Mutations in a nanobody against a contact-dependent growth inhibition immunity protein

The target is a contact-dependent growth inhibition system immunity protein from Bacillales.

Target sequence: MYPEFQYFLEAYCTQSIETEEVWDVIGQFKKNENPEVQRSLLAECQEILNHGDLAAAREMIQEHGYRQFSDEKTTNWLKHIVKKLQKERA

Starting nanobody, numbered sequentially along the chain: QVQLVESGGGLVQPGRSLRLSCAASGYDISKLLMAWYRQAPGKQRELVASINGRDYTKYADSVKGRFTISRDNGKNTVYLQMNSLKPEDTAVYYCNVPAGNYWGQGTQVTVSS

Computed backbone of the complex, before any changes:
């Protein structure tokens, strides 16, 4: 369904909130992925937001990113990802 | 619990090659960003090479063309092939999983006549 979002979660997100304190997952993704992968993640995050697939995204975040987000936090995190991918290049 | 064990360091003459290994246990590293860092005495730890979950690689300028990072997901292991070694490559080399900030114990590489 969202293969790049799943990869982002599996590759850059950890199981513990305690291990996220200074880890900038979006910044590291931008530094270590080619532009095509970055555009694909951006497109998938935009599709989730546009089609209201928040339940699917929340489930993926829990299963592959090991985080229990509320619907509000899921939305805000996806918007943050979109913003970071649109404005900055590493 | 993630454990990283480096091996393959040693004393070699300039111009020779070494291959470092980083065997991971306690977690599947096949999709993770992995890195090699090094630290020479009195210097800051510096990034040497990284490889992402889809095998996109990056190198420090000082090692580009001489060092190659790779992974073998069947062995849950990352390698650093170091060719044309120079005395300035002398350092302790560390394997690192940047996500979660996990580090190995390090392996000494000494390049000397």
């Amino acid at each position: 369904m969202y293969p790049e979002f799943q990869y982002f979660l599996e590759a850059y997100c950890t199981q513990s909130i305690e291990t996220e304190e200074v880890w900038d997952v979006i910044g590291q993704f931008k530094k270590n992925e080619n532009p095509e992968v970055q555009r694909s993640l951006l497109a998938e995050c935009q599709e989730i937001l546009n089609h209201g697939d928040l339940a699917a995204a929340r489930e993926m975040i829990q299963e592959h990113g090991y985080r229990q987000f509320s619907d509000e936090k899921t939305t805000n995190w996806l918007k943050h990802i979109v913003k970071k991918l649109q404005k900055e290049r590493a | 619990q993630v454990q990283l064990v480096e091996s393959g360091g040693g004393l070699v003459q300039p111009g020779r090659s070494l291959r470092l290994s980083c065997a991971a246990s306690g977690y599947d590293i096949s999709k993770l960003l992995m890195a090699w860092y090094r630290q020479a005495p009195g210097k800051q730890r510096e990034l040497v090479a990284s490889i992402n979950g889809r095998d996109y690689t990056k190198y420090a300028d000082s090692v580009k063309g001489r060092f190659t990072i790779s992974r073998d997901n069947g062995k849950n292991t990352v390698y650093l092939q170091m060719n044309s070694l120079k005395p300035e490559d002398t350092a302790v080399y560390y394997c690192n999983v940047p996500a979660g900030n996990y580090w190995g114990q390090g392996t000494q590489v000494t390049v000397s006549s």

All structures and binding outcomes here are computed predictions, and none has been measured.

Q: What happens when the binder's arginine 54, in CDR2, is mutated to tyrosine?

A: The mutation is expected to reduce affinity. In the parent sequence, Arg54 forms a salt bridge with the target's Glu4 and rests against its Tyr7, while the variant cannot be placed reliably on the target. Tyrosine offers a packing surface but no positive charge, so losing the pairing with Glu4 is a likely cause.

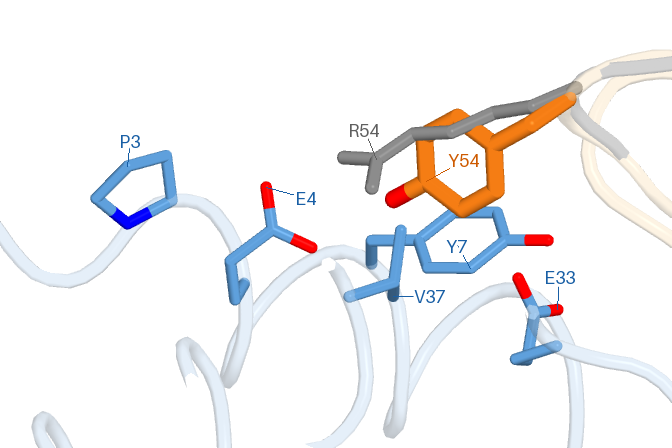
Arginine 54 to tyrosine, overlaid on the parent's pose near target Glu4 and Tyr7, with the old side chain gray, the new one orange and target residues blue. Throughout, dashed lines are the polar contacts of just the one model drawn; some don't hold up in repeat predictions, and the text doesn't count them.

Q: How does glycine 53 to leucine, also in the binder's CDR2, fare?

A: It gives a predicted loss. Gly53 hydrogen bonds through its backbone to the target's Tyr7, and with leucine the complex has no dependable model. A backbone this close to the target may leave little room for a branched side chain.

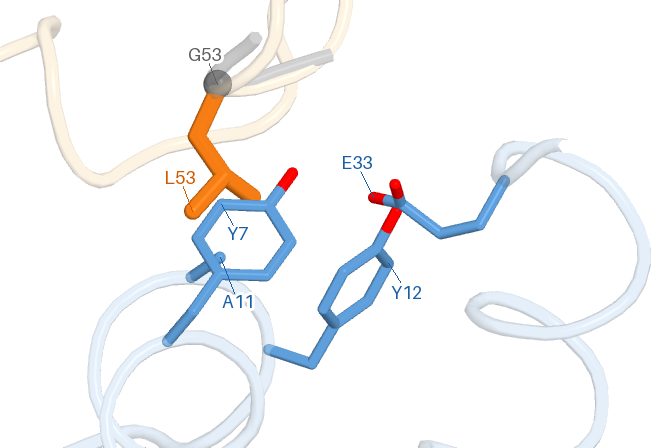
Glycine 53 to leucine, overlaid on the parent's pose beside target Tyr7, Ala11, Tyr12 and Glu33.

Q: What about glycine 53 to glutamine?

A: This is predicted to be harmful too. Glutamine is polar and more flexible than leucine, yet the arrangement that brings the binder's backbone to target Tyr7 is no longer predicted with confidence. That suggests the difficulty lies in adding a side chain, whatever its polarity.

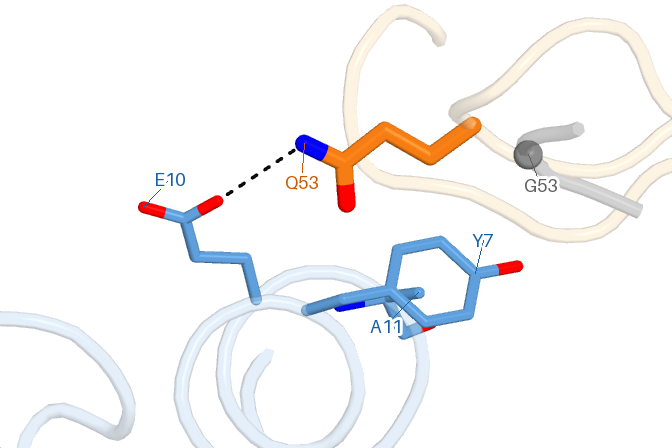
Glycine 53 to glutamine, with target Tyr7, Glu10 and Ala11.

Q: What does leucine 33 to tyrosine do in the binder's CDR1?

A: It is expected to reduce affinity. Leu33 nestles against the target's Tyr12 and Asn32, whereas the variant's position on the target is uncertain. A longer, rigid ring may fit poorly in a space that suits a compact aliphatic group.

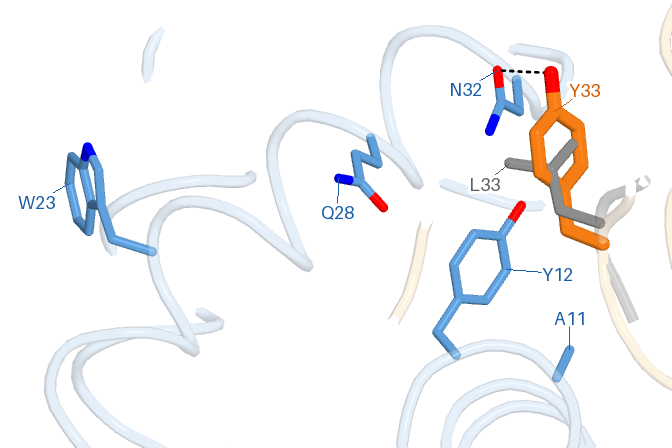
Leucine 33 to tyrosine, with target residues including Tyr12, Gln28 and Asn32.

Q: What follows from changing the binder's serine 50, in CDR2, to glycine?

A: A predicted loss follows. Ser50 hydrogen bonds to the target's Asn32, and without its side chain no trustworthy complex emerges. The small hydroxyl group probably helps hold that asparagine, although glycine could also loosen the binder's backbone.

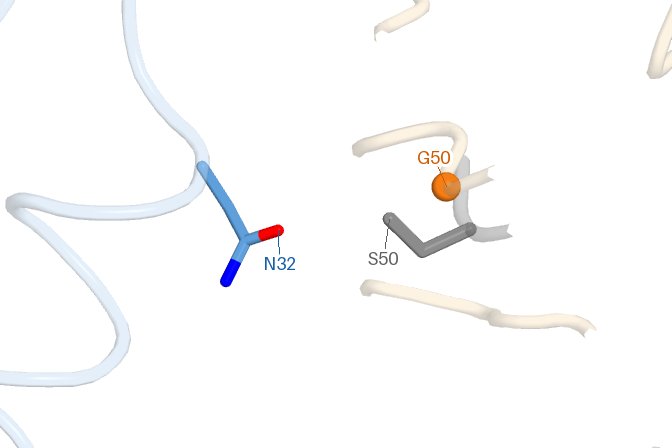
Serine 50 to glycine, with target Asn32.

Q: How does the binder respond to glycine 53 to tryptophan?

A: The change is predicted to be harmful. As with leucine and glutamine, no convincing pose replaces the one in which Gly53 bonds to target Tyr7. All three substitutions are consistent with a site that needs glycine's small size or its freedom to adopt unusual backbone angles.

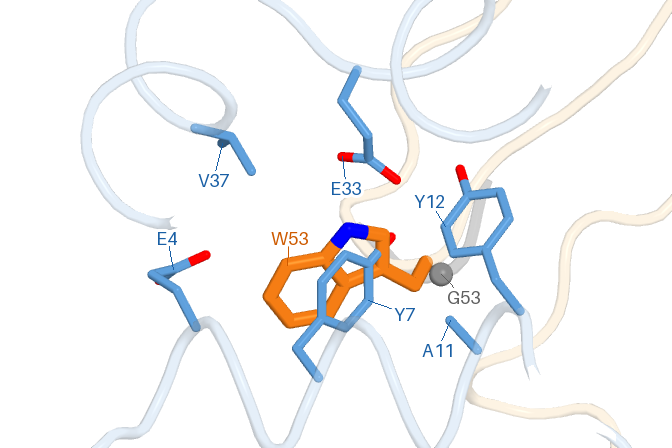
Glycine 53 to tryptophan, overlaid on the parent's pose among target Tyr7, Ala11, Tyr12 and Glu33.

Q: What is the effect of leucine 32 to tyrosine in the binder's CDR1?

A: The variant is expected to have reduced affinity. Leu32 makes a nonpolar contact with Ala11, on a target helix, but the tyrosine version does not settle into a clear binding mode. Alanine's short side chain lets a partner come close to the helix, where an aromatic ring may be awkward.

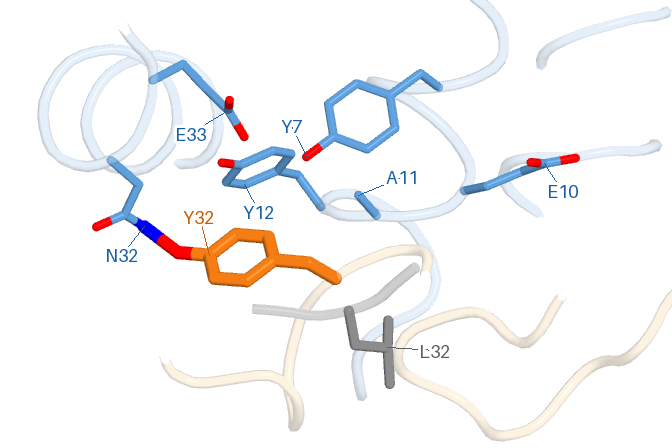
Leucine 32 to tyrosine, with target residues including Glu10, Ala11 and Tyr12.

Q: What happens with asparagine 52 to threonine in the binder's CDR2?

A: The result is a large predicted gain, and this variant becomes the parent sequence. Asn52 hydrogen bonds to the target's Glu33 and to the backbone of its Asn32. Thr52 gives up those bonds and packs against the same residues, while the binder's Tyr56 gains contact with target Asn34.

Threonine is compact and carries a methyl group, which may let CDR2 sit more snugly where the target's helix runs into a loop. A hydrogen bond at an interface has to replace one made with water, so it need not be worth more than a close fit.

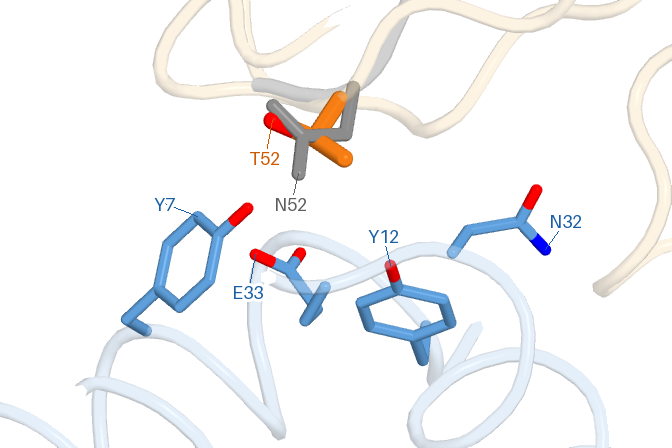
Asparagine 52 to threonine, with target Tyr7, Tyr12, Asn32 and Glu33.

Q: With Thr52 in place, how does alanine 99 to tyrosine in the binder's CDR3 fare?

A: It is expected to reduce affinity. In the current parent sequence, Ala99 lies against the target's Tyr12. Tyr99 keeps that contact, packs against target Gln15 and Gln28, and hydrogen bonds to Gln28 and Asn32, with its backbone also bonding to Gln15.

Meanwhile, the binder's Leu33 loses its packing against Tyr12. The new ring may disturb a contact more valuable than those it adds, so a richer set of interactions at one residue need not improve the whole interface.

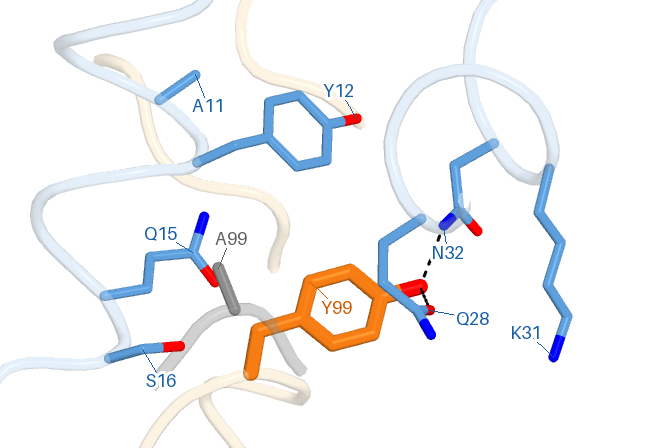
Alanine 99 to tyrosine, with target residues including Tyr12, Gln15, Gln28 and Asn32.

Q: What does glycine 53 to leucine do now that the binder carries Thr52?

A: It brings a large predicted loss. The parent sequence still has the backbone hydrogen bond from Gly53 to target Tyr7, and the leucine variant again lacks a credible docking position. Changing the neighboring residue does not appear to make room here.

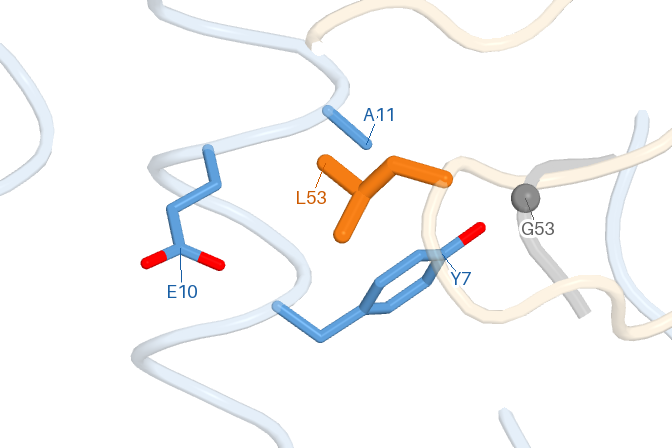
Glycine 53 to leucine in the Thr52 binder, with target Tyr7, Glu10 and Ala11.

Q: And leucine 32 to tyrosine on this parent sequence?

A: This is predicted to be very harmful. Leu32 still sits against target Ala11, and replacing it again leaves the complex poorly defined. The preference for leucine holds with either residue at binder position 52, which points to a local problem of fit.

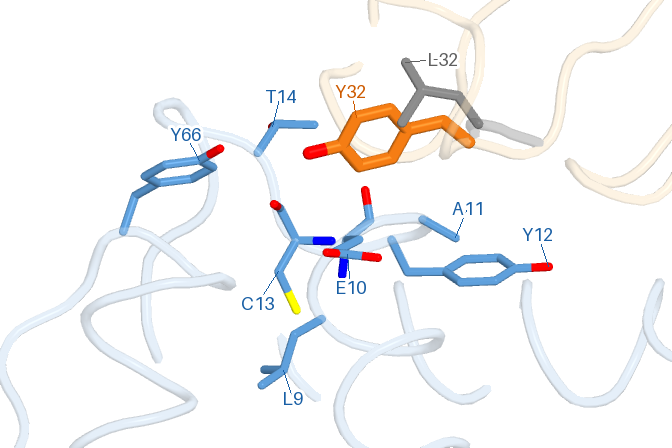
Leucine 32 to tyrosine, overlaid on the parent's pose near target Glu10, Ala11 and Thr14.

Q: What comes of proline 98 to leucine in the binder's CDR3?

A: The mutation is predicted to be harmless, with about the same affinity, and the parent sequence keeps proline. Pro98 packs against the target's Gln28, while Leu98 only grazes Gln28 and Asn32. Neither that packing nor proline's rigid ring seems essential.

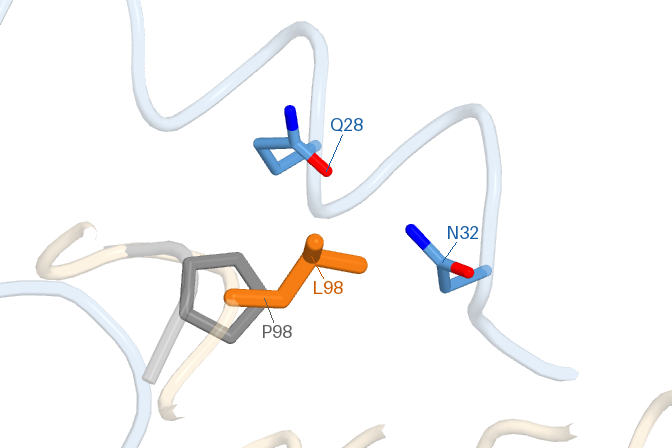
Proline 98 to leucine, with target Gln28 and Asn32.

Q: How does the binder's threonine 52 to tyrosine turn out?

A: It is expected to reduce affinity sharply. Thr52 fits against target Asn32 and Glu33, but with tyrosine the binder cannot be positioned with any assurance. Taken with the asparagine result, this suggests a tight space that suits a short, branched side chain.

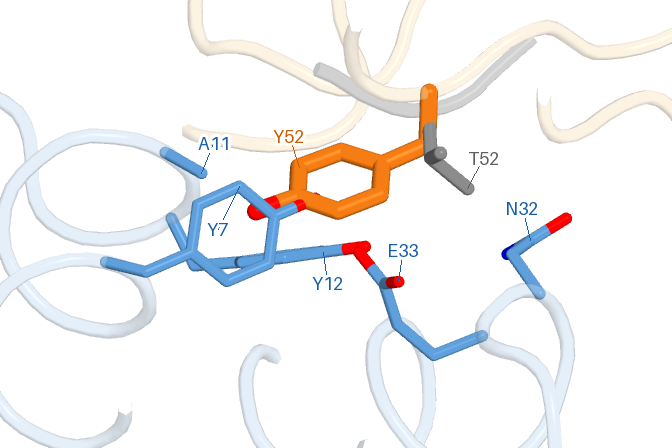
Threonine 52 to tyrosine, overlaid on the parent's pose near target Tyr12, Asn32 and Glu33.

Q: What about the binder's leucine 32 to phenylalanine?

A: This gives a predicted loss. Phe32 packs against target Ala11 just as Leu32 does, so the contacts alone do not explain the result. Since both phenylalanine and tyrosine fall short, the ring's size or flat shape is a likelier problem than tyrosine's hydroxyl alone.

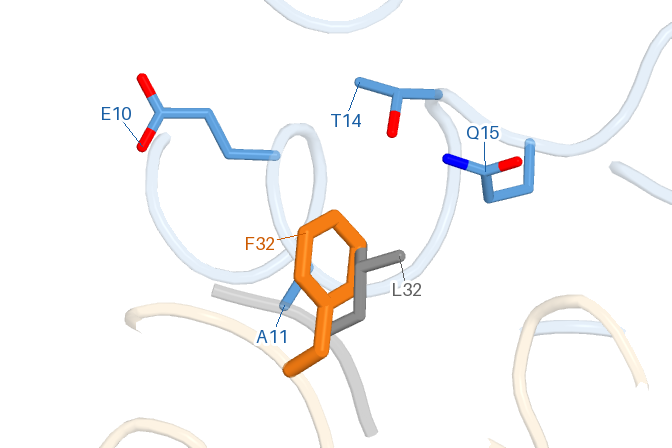
Leucine 32 to phenylalanine, with target Glu10, Ala11, Thr14 and Gln15.

Q: What is the effect of tyrosine 27 to aspartate in the binder's CDR1?

A: A large loss is predicted. Tyr27 only brushes the target's Thr14, yet the aspartate variant has no reliable placement. So light a contact hardly accounts for the outcome. The ring may support the shape of CDR1, or a negative charge may be unwelcome near this partly acidic surface.

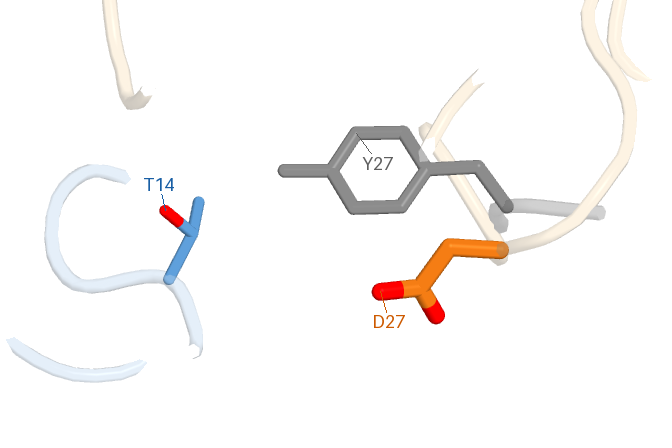
Tyrosine 27 to aspartate, overlaid on the parent's pose beside target Thr14.

Q: What happens when the binder's lysine 58, in CDR2, becomes asparagine?

A: The mutation is expected to enhance affinity, and it joins Thr52 in the parent sequence. Lys58 hydrogen bonds to the backbone of the target's Lys31 and packs against its Asn32. Asn58 instead hydrogen bonds to the backbone of that Asn32. Elsewhere, the binder's own Lys31 loses its packing against target Glu10 but keeps the salt bridge.

A short, neutral amide may satisfy the target's backbone at less cost in flexibility than a long lysine. It also removes a positive charge from beside the target's Lys31.

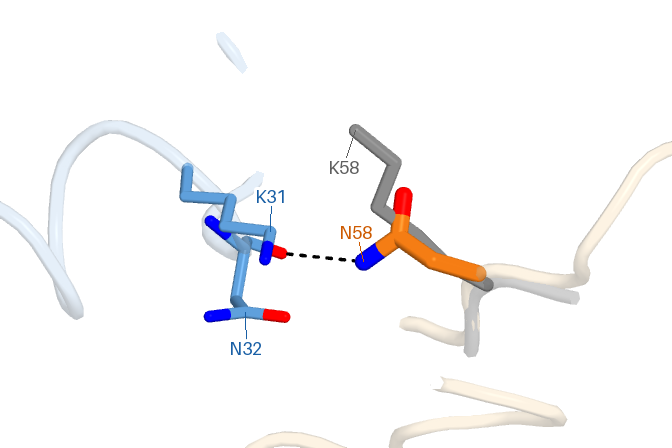
Lysine 58 to asparagine, with target Lys31 and Asn32.

The best design overall carries asparagine 52 to threonine and lysine 58 to asparagine. It is a large predicted gain over the starting nanobody, although its modelled interface is only moderately confident.

Final sequence: QVQLVESGGGLVQPGRSLRLSCAASGYDISKLLMAWYRQAPGKQRELVASITGRDYTNYADSVKGRFTISRDNGKNTVYLQMNSLKPEDTAVYYCNVPAGNYWGQGTQVTVSS

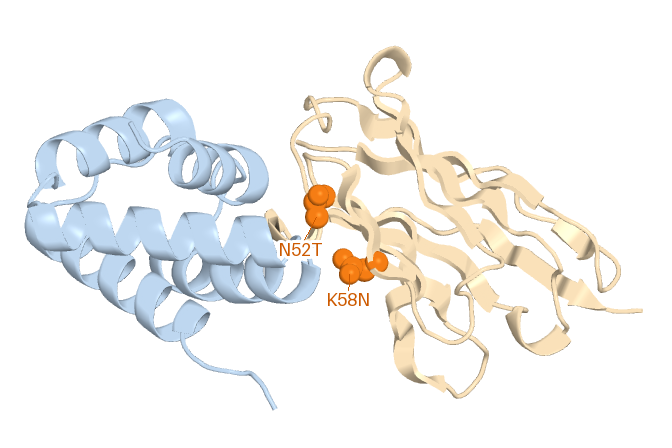
The whole final complex, with the target pale blue, the binder pale orange and the side chains that differ from the start as orange spheres.

Around the target's Asn32, Glu33 and Asn34, the predictions favor compact side chains close to the surface. On the binder, that means threonine at 52 for packing, serine at 50 to hydrogen bond with Asn32, and asparagine at 58 to reach its backbone. The binder's Tyr56 lies against Glu33 and Asn34, though it is not varied here.

Along the target's helix from Glu4 to Tyr12, they favor arginine at binder position 54 for the salt bridge with Glu4, glycine at 53 beside Tyr7, leucine at 32 against Ala11, and leucine at 33 and alanine at 99 against Tyr12. The binder's Lys31, also untested, pairs with Glu10. Tyrosine is preferred to aspartate at 27 and hydrogen bonds to target Thr14 in the final model, while position 98 accepts proline or leucine.

The predictions argue against aromatic rings at binder positions 32, 33, 52 and 99, added bulk at 53, and removing the hydroxyl at 50, the charge at 54 or the ring at 27. Overall, they favor a close fit that preserves the existing packing over larger side chains that reach for more contacts.